User: Which surface of this SH3 domain-containing protein from Streptomyces does the antibody Fv cover?

Target: MFSDGLRLRGGPGAHEPVWGQLYESDTLTVTECQGNWAHVRLEGRSAGGLRDGTVGWSASRYVLPAPVPEISRALPPGC

Starting Fv: VH: QVQLQHSGGGLEQPGGSLRISCAASGFTYNNYAMSWVRQAPGKGLQWVSTIQGDGGIAHYADSVRGRFTVSRDTSKNMVYLQMNSLRVEDTALYYCVKYDSGLDFWGQGTLVTVSS VL: DIQMTQSPATLSVSPGETVTLSCRASQSILDDLAWYRHKAGQAPMILVSGGNTLASGAPARFSGSGYGTEFTLTITSLQSEDFAVYYCLQYNNPGSTFGQGTKVEVK

Model: Mainly the loop and strand running from target G10 to W19, with R7 nearby. Antibody residues are labelled heavy or light and numbered sequentially along each chain; unlabelled residues are the target's. All structures and binding changes here are computed predictions, not measurements.

User: With the starting design as the reference, what does heavy Y32F do in the first round?

Model: It ranks about the same, so the reference stays. Removing this CDR-H1 hydroxyl costs a hydrogen bond to Q34, while the ring keeps P12 and reaches E16. Other contacts come and go, but that bond appears dispensable.

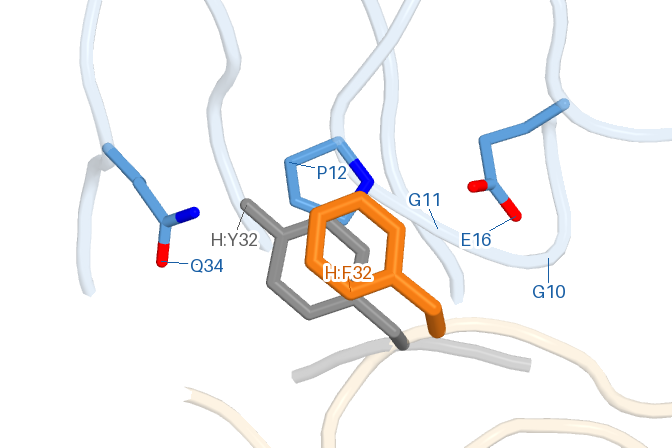
Heavy Y32F near target P12, E16 and Q34, with the old side chain gray, the new orange and target residues blue. Throughout, dashed lines are the polar contacts of just the one model drawn; the text goes by what most predictions agree on, which may be fewer bonds.

User: How about light L30E with light Y91M?

Model: The pair ranks lower and is dropped. Light L30 in CDR-L1 leans on R7, while light Y91 in CDR-L3 lies along H15 to P17 and hydrogen-bonds to the backbone of A14 and V18. The variant cannot be placed reliably, and neither mutation can be singled out.

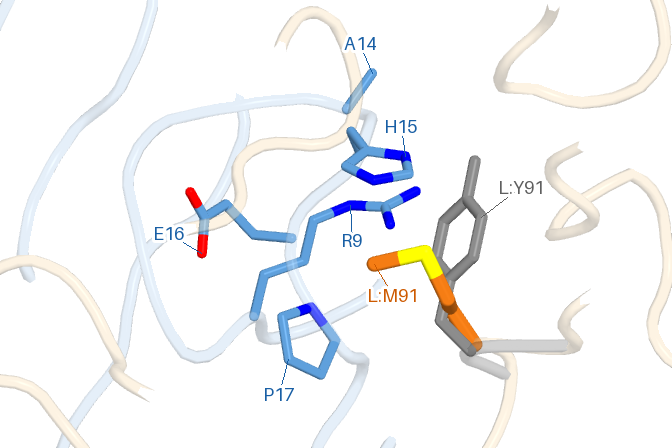
Light Y91M, overlaid on the earlier pose, beside target A14 to P17.

User: And heavy Y32I?

Model: Its rank is essentially unchanged, and it is not kept. Isoleucine gives up the Q34 bond but rests against G11 and P12, suggesting that an aromatic ring is optional here.

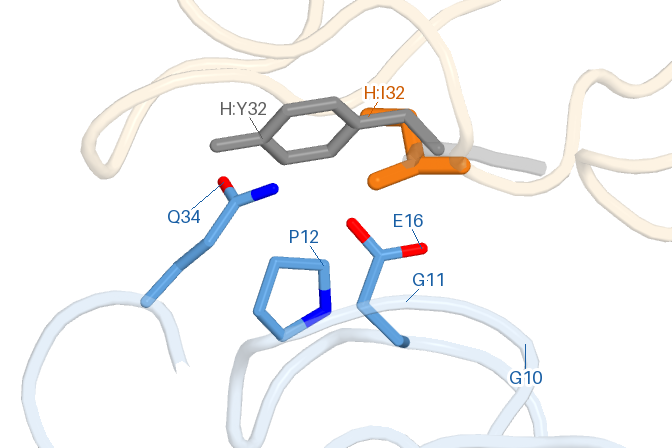
Heavy Y32I beside target G11, P12 and Q34.

User: What about heavy Y99F and L103S with light D31S and N92H?

Model: This set ranks lower, leaving the reference intact. In CDR-H3, heavy Y99 covers H15 to P17 and heavy L103 grazes H15. Light D31 forms a salt bridge with R7, and light N92 skims V18 and Q21. The variant's pose is uncertain, though losing the charge pair is one plausible cost.

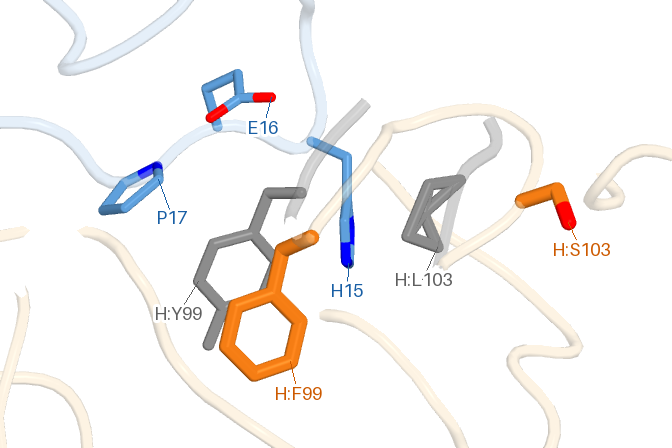
Heavy Y99F and L103S, overlaid on the earlier pose, near target H15 to P17.

User: Light S49I with light Y91R?

Model: They rank level with the reference and are left behind. Framework residue light S49 and light Y91 both contact H15. No dependable pose emerges with the branched and charged replacements, so contacts cannot explain the tie.

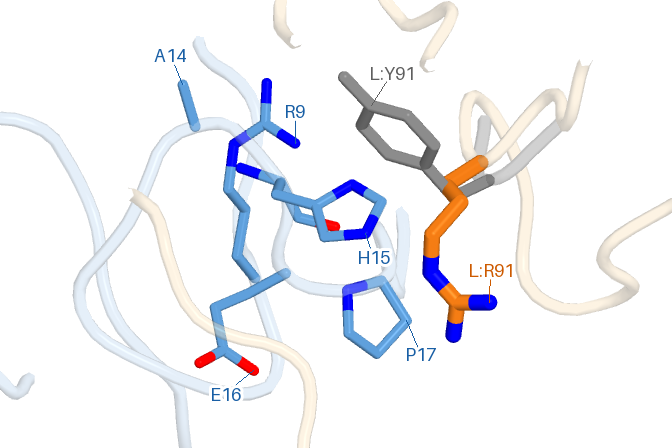
Light Y91R near target R9 and A14 to P17.

User: What does heavy S101P do?

Model: The rank holds steady, as does the reference. This CDR-H3 serine has no lasting contact, and proline only brushes P12 and G13. Heavy A33 gains a backbone hydrogen bond to E16 while heavy Y99 loses touch with it, perhaps an even trade.

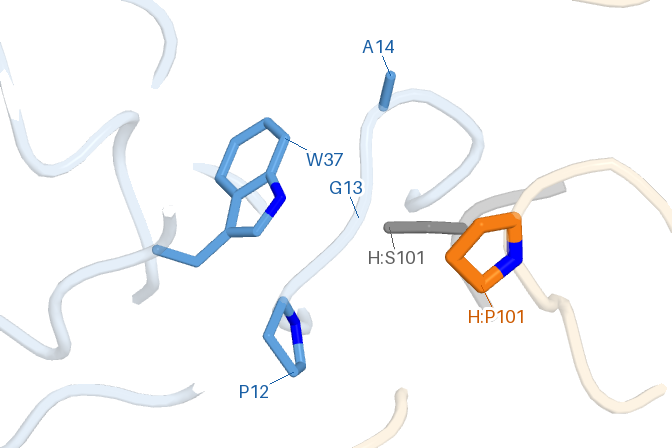
Heavy S101P near target P12, G13 and A14.

User: And heavy N31D together with Y32I?

Model: Again the ranking is about even, and nothing carries forward. Heavy N31 hydrogen-bonds to E32, where aspartate might be repelled, and heavy Y32 meets P12 and Q34. With the new pose unresolved, the lack of a penalty goes unexplained.

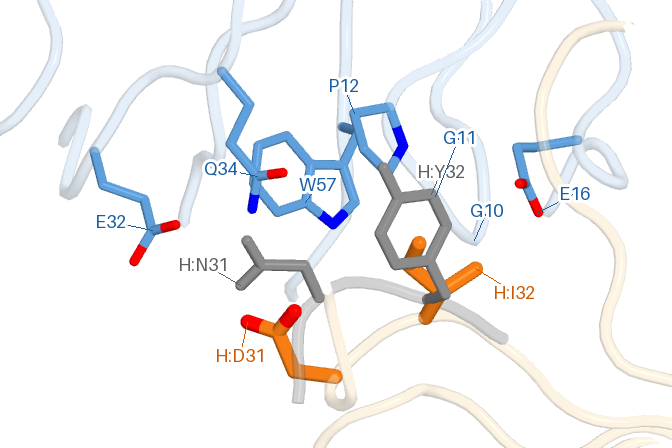
Heavy N31D and Y32I near target P12, E32 and Q34.

User: What happens with light D31S alone?

Model: It ranks lower and is discarded. There is no trustworthy pose, but neutral serine cannot replace aspartate's salt bridge to R7. That charge pair probably matters, and its loss may also contribute in round four.

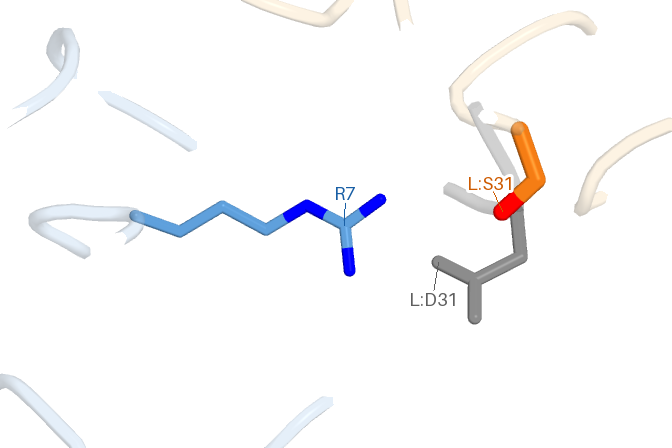
Light D31S beside target R7.

User: How does light S96Y fare?

Model: It ranks higher and becomes the reference. The CDR-L3 serine makes no consistent contact, whereas tyrosine lies against P17 and V18 and hydrogen-bonds to the V18 backbone. A long ring with a polar tip seems to fill unused space.

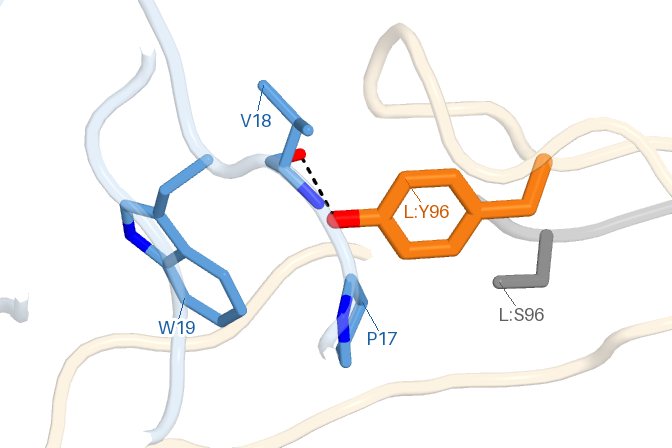
Light S96Y beside target P17, V18 and W19.

User: Then light G50S with light Y91F?

Model: Together they rank higher, and both join the reference. At light 50, in CDR-L2, a faint contact moves from H15 to A14. Light F91 retains tyrosine's contacts with H15 and P17 and its backbone bond to V18, adding E16. The hydroxyl looks unnecessary, but credit cannot be divided.

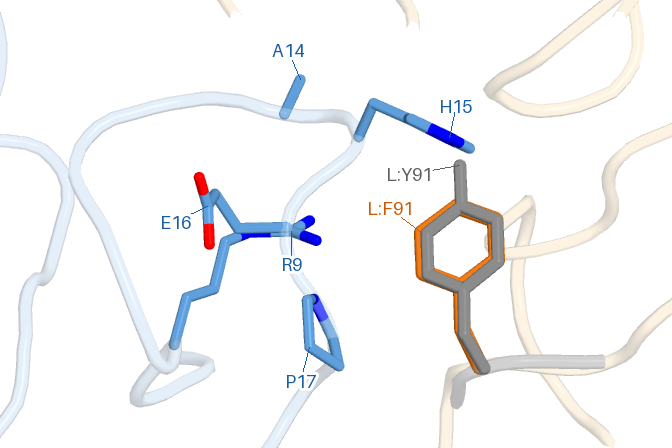
Light Y91F beside target A14 to P17.

User: What of heavy I57S and D100R with light L30K and F91L?

Model: The combination ranks higher, and all four carry forward. Heavy S57 in CDR-H2 replaces nonpolar contact with W19 by a hydrogen bond. Heavy R100 reaches H15, where aspartate has no stable partner. Light K30 stays against R7 despite their like charges, meets acidic D4, and hydrogen-bonds to Q21 and the G5 backbone.

Meanwhile light L91 gives up the ring's contacts and only grazes V18, and heavy Y99 and light S49 let go of H15. The new contacts plausibly outweigh these losses, though no mutation is isolated.

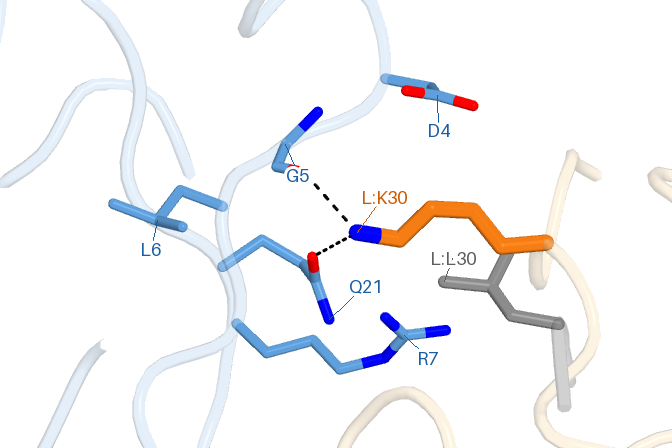
Light L30K among target D4, G5, R7 and Q21.

User: And heavy Y99L?

Model: Leucine ranks lower, so tyrosine stays. Both touch P17, but the pose moves. A flat ring may seat the proline better than a branched side chain does.

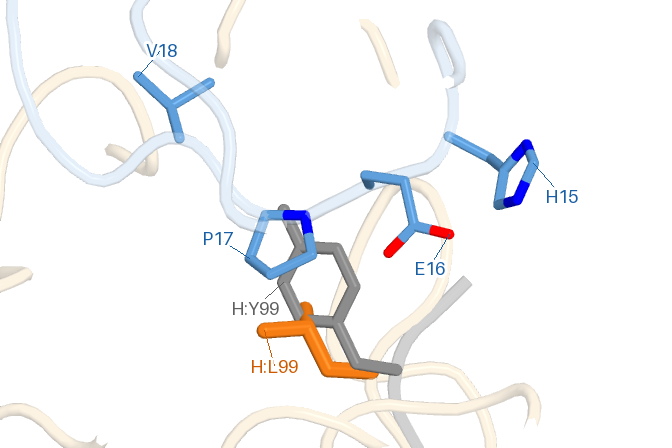
Heavy Y99L near target H15 to V18.

User: How about heavy T50L and R100H with light D32Q and Y96V?

Model: That variant ranks far lower and is set aside. In the reference, heavy T50 meets W19, heavy R100 meets H15, light D32 pairs with R7, and light Y96 bonds to the V18 backbone. The new pose is unreliable, but glutamine lacks the charge and valine the hydroxyl, so several losses may add up.

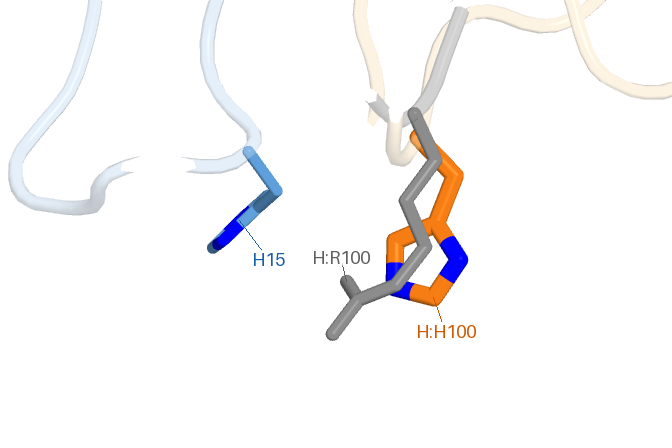
Heavy R100H, overlaid on the earlier pose, beside target H15.

User: What does heavy Y32R do?

Model: It ranks lower and is not adopted. Heavy Y32 has no persistent contact in this reference. Arginine reaches H15, but the binder shifts and heavy Q52 loses its contact with W19. The long, charged side chain may disturb the fit in a way the earlier nonpolar replacements do not.

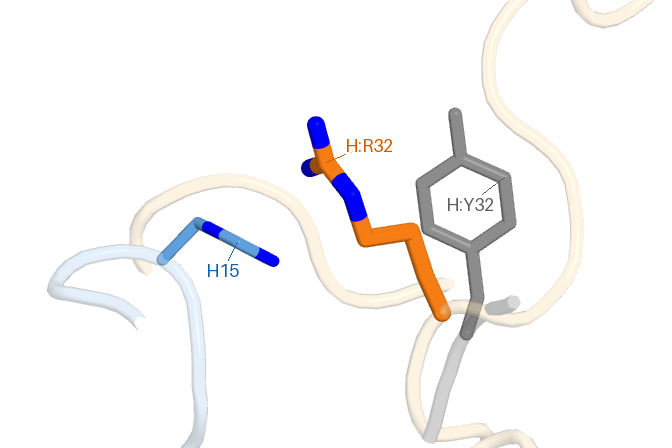
Heavy Y32R beside target H15.

User: Heavy S57V and S101H with light K30N and D32Q?

Model: These rank much lower, and the reference stands. Valine cannot supply heavy S57's hydrogen bond to W19, and histidine adds bulk where heavy S101 now bonds backbone to backbone with H15. Asparagine shortens light K30's reach toward D4, G5 and Q21, while glutamine removes light D32's salt bridge to R7. Without a credible pose, each is only a possible cause.

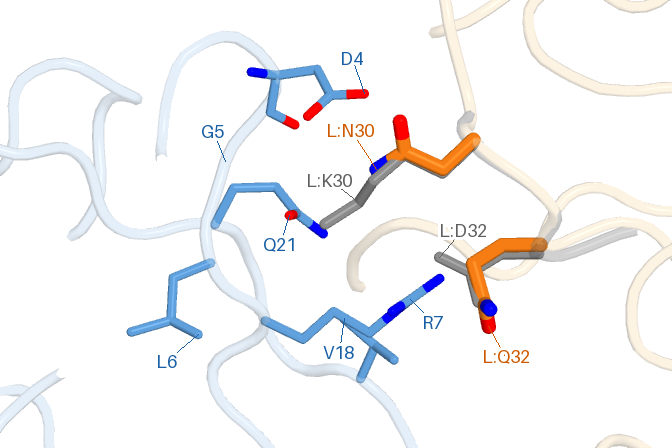
Light K30N and D32Q, overlaid on the earlier pose, near target D4, R7 and Q21.

User: What about heavy Y99M and S101Y with light L91I and N93E?

Model: The group ranks far lower and is not retained. Heavy M99 only skims E16 and P17, where tyrosine sits firmly on P17. Heavy Y101 touches H15 without serine's backbone bond, and heavy Q52 leaves G10. Light I91 gains P17 and a backbone bond to V18, while light 93 swaps faint contact with G20 and Q21 for V18. The heavy-chain losses may dominate, but the effects are inseparable.

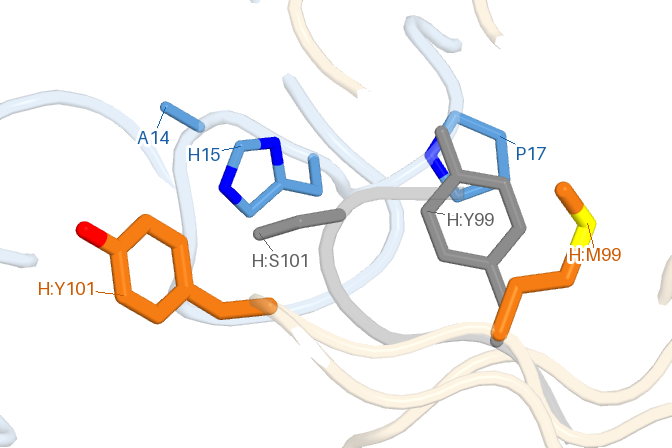
Heavy S101Y and Y99M near target H15 and P17, with the old binder overlaid on the new pose.

User: And heavy S57I and R100D with light K30L and Y96L?

Model: Far lower is where this ranks, so the reference remains. Heavy I57 and light L30 still touch the target but lose their hydrogen bonds, heavy D100 scarcely reaches H15, and light L96 loses the V18 bond. The binder shifts, gaining contacts at H15 and Q21 while heavy T50 leaves W19 and heavy Q52 leaves G10. Undoing these polar contacts together appears costly.

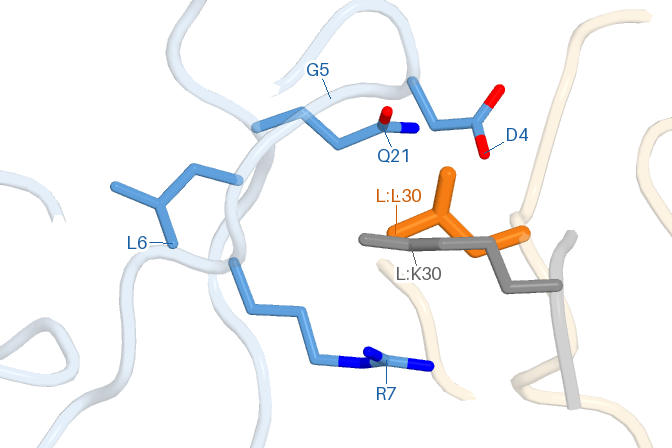
Light K30L among target D4, G5, R7 and Q21.

User: Which design is best overall?

Model: The round eleven reference, which ranks far higher than the start and has a confidently predicted interface. It carries heavy I57S and D100R, and light L30K, G50S, Y91L and S96Y.

Final Fv: VH: QVQLQHSGGGLEQPGGSLRISCAASGFTYNNYAMSWVRQAPGKGLQWVSTIQGDGGSAHYADSVRGRFTVSRDTSKNMVYLQMNSLRVEDTALYYCVKYRSGLDFWGQGTLVTVSS VL: DIQMTQSPATLSVSPGETVTLSCRASQSIKDDLAWYRHKAGQAPMILVSSGNTLASGAPARFSGSGYGTEFTLTITSLQSEDFAVYYCLQLNNPGYTFGQGTKVEVK

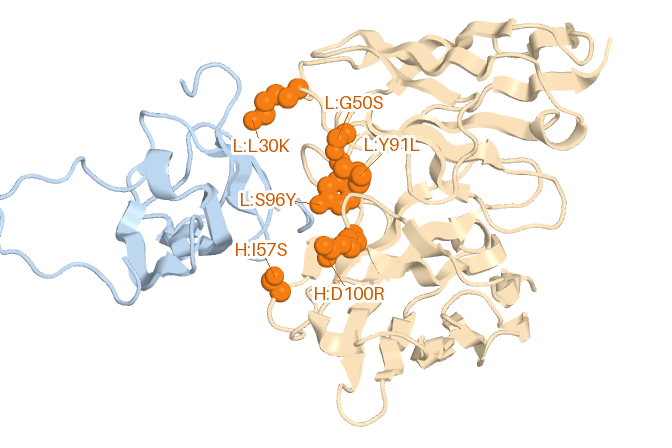
The whole final complex, target pale blue and binder pale orange, with side chains that differ from the start as orange spheres.

User: What does this target want from a binder?

Model: The predictions favor acidic residues facing R7 at light 31 and 32, tyrosine at light 96 reaching the V18 backbone, and tyrosine at heavy 99 against P17. Light 31, light 96 and heavy 99 have direct support from single mutations.

Evidence from combinations favors lysine at light 30 toward D4, G5 and Q21, arginine at heavy 100 against H15, and serine at heavy 57 bonding to W19. Heavy T50, Q52 and H59 and light P94 also surround that tryptophan, and heavy S101 holds the H15 backbone. Light 91 need not be aromatic.

The predictions discourage neutralizing the acids facing R7, making heavy 99 or light 96 aliphatic, and putting arginine at heavy 32, where a new contact comes with a displaced pose.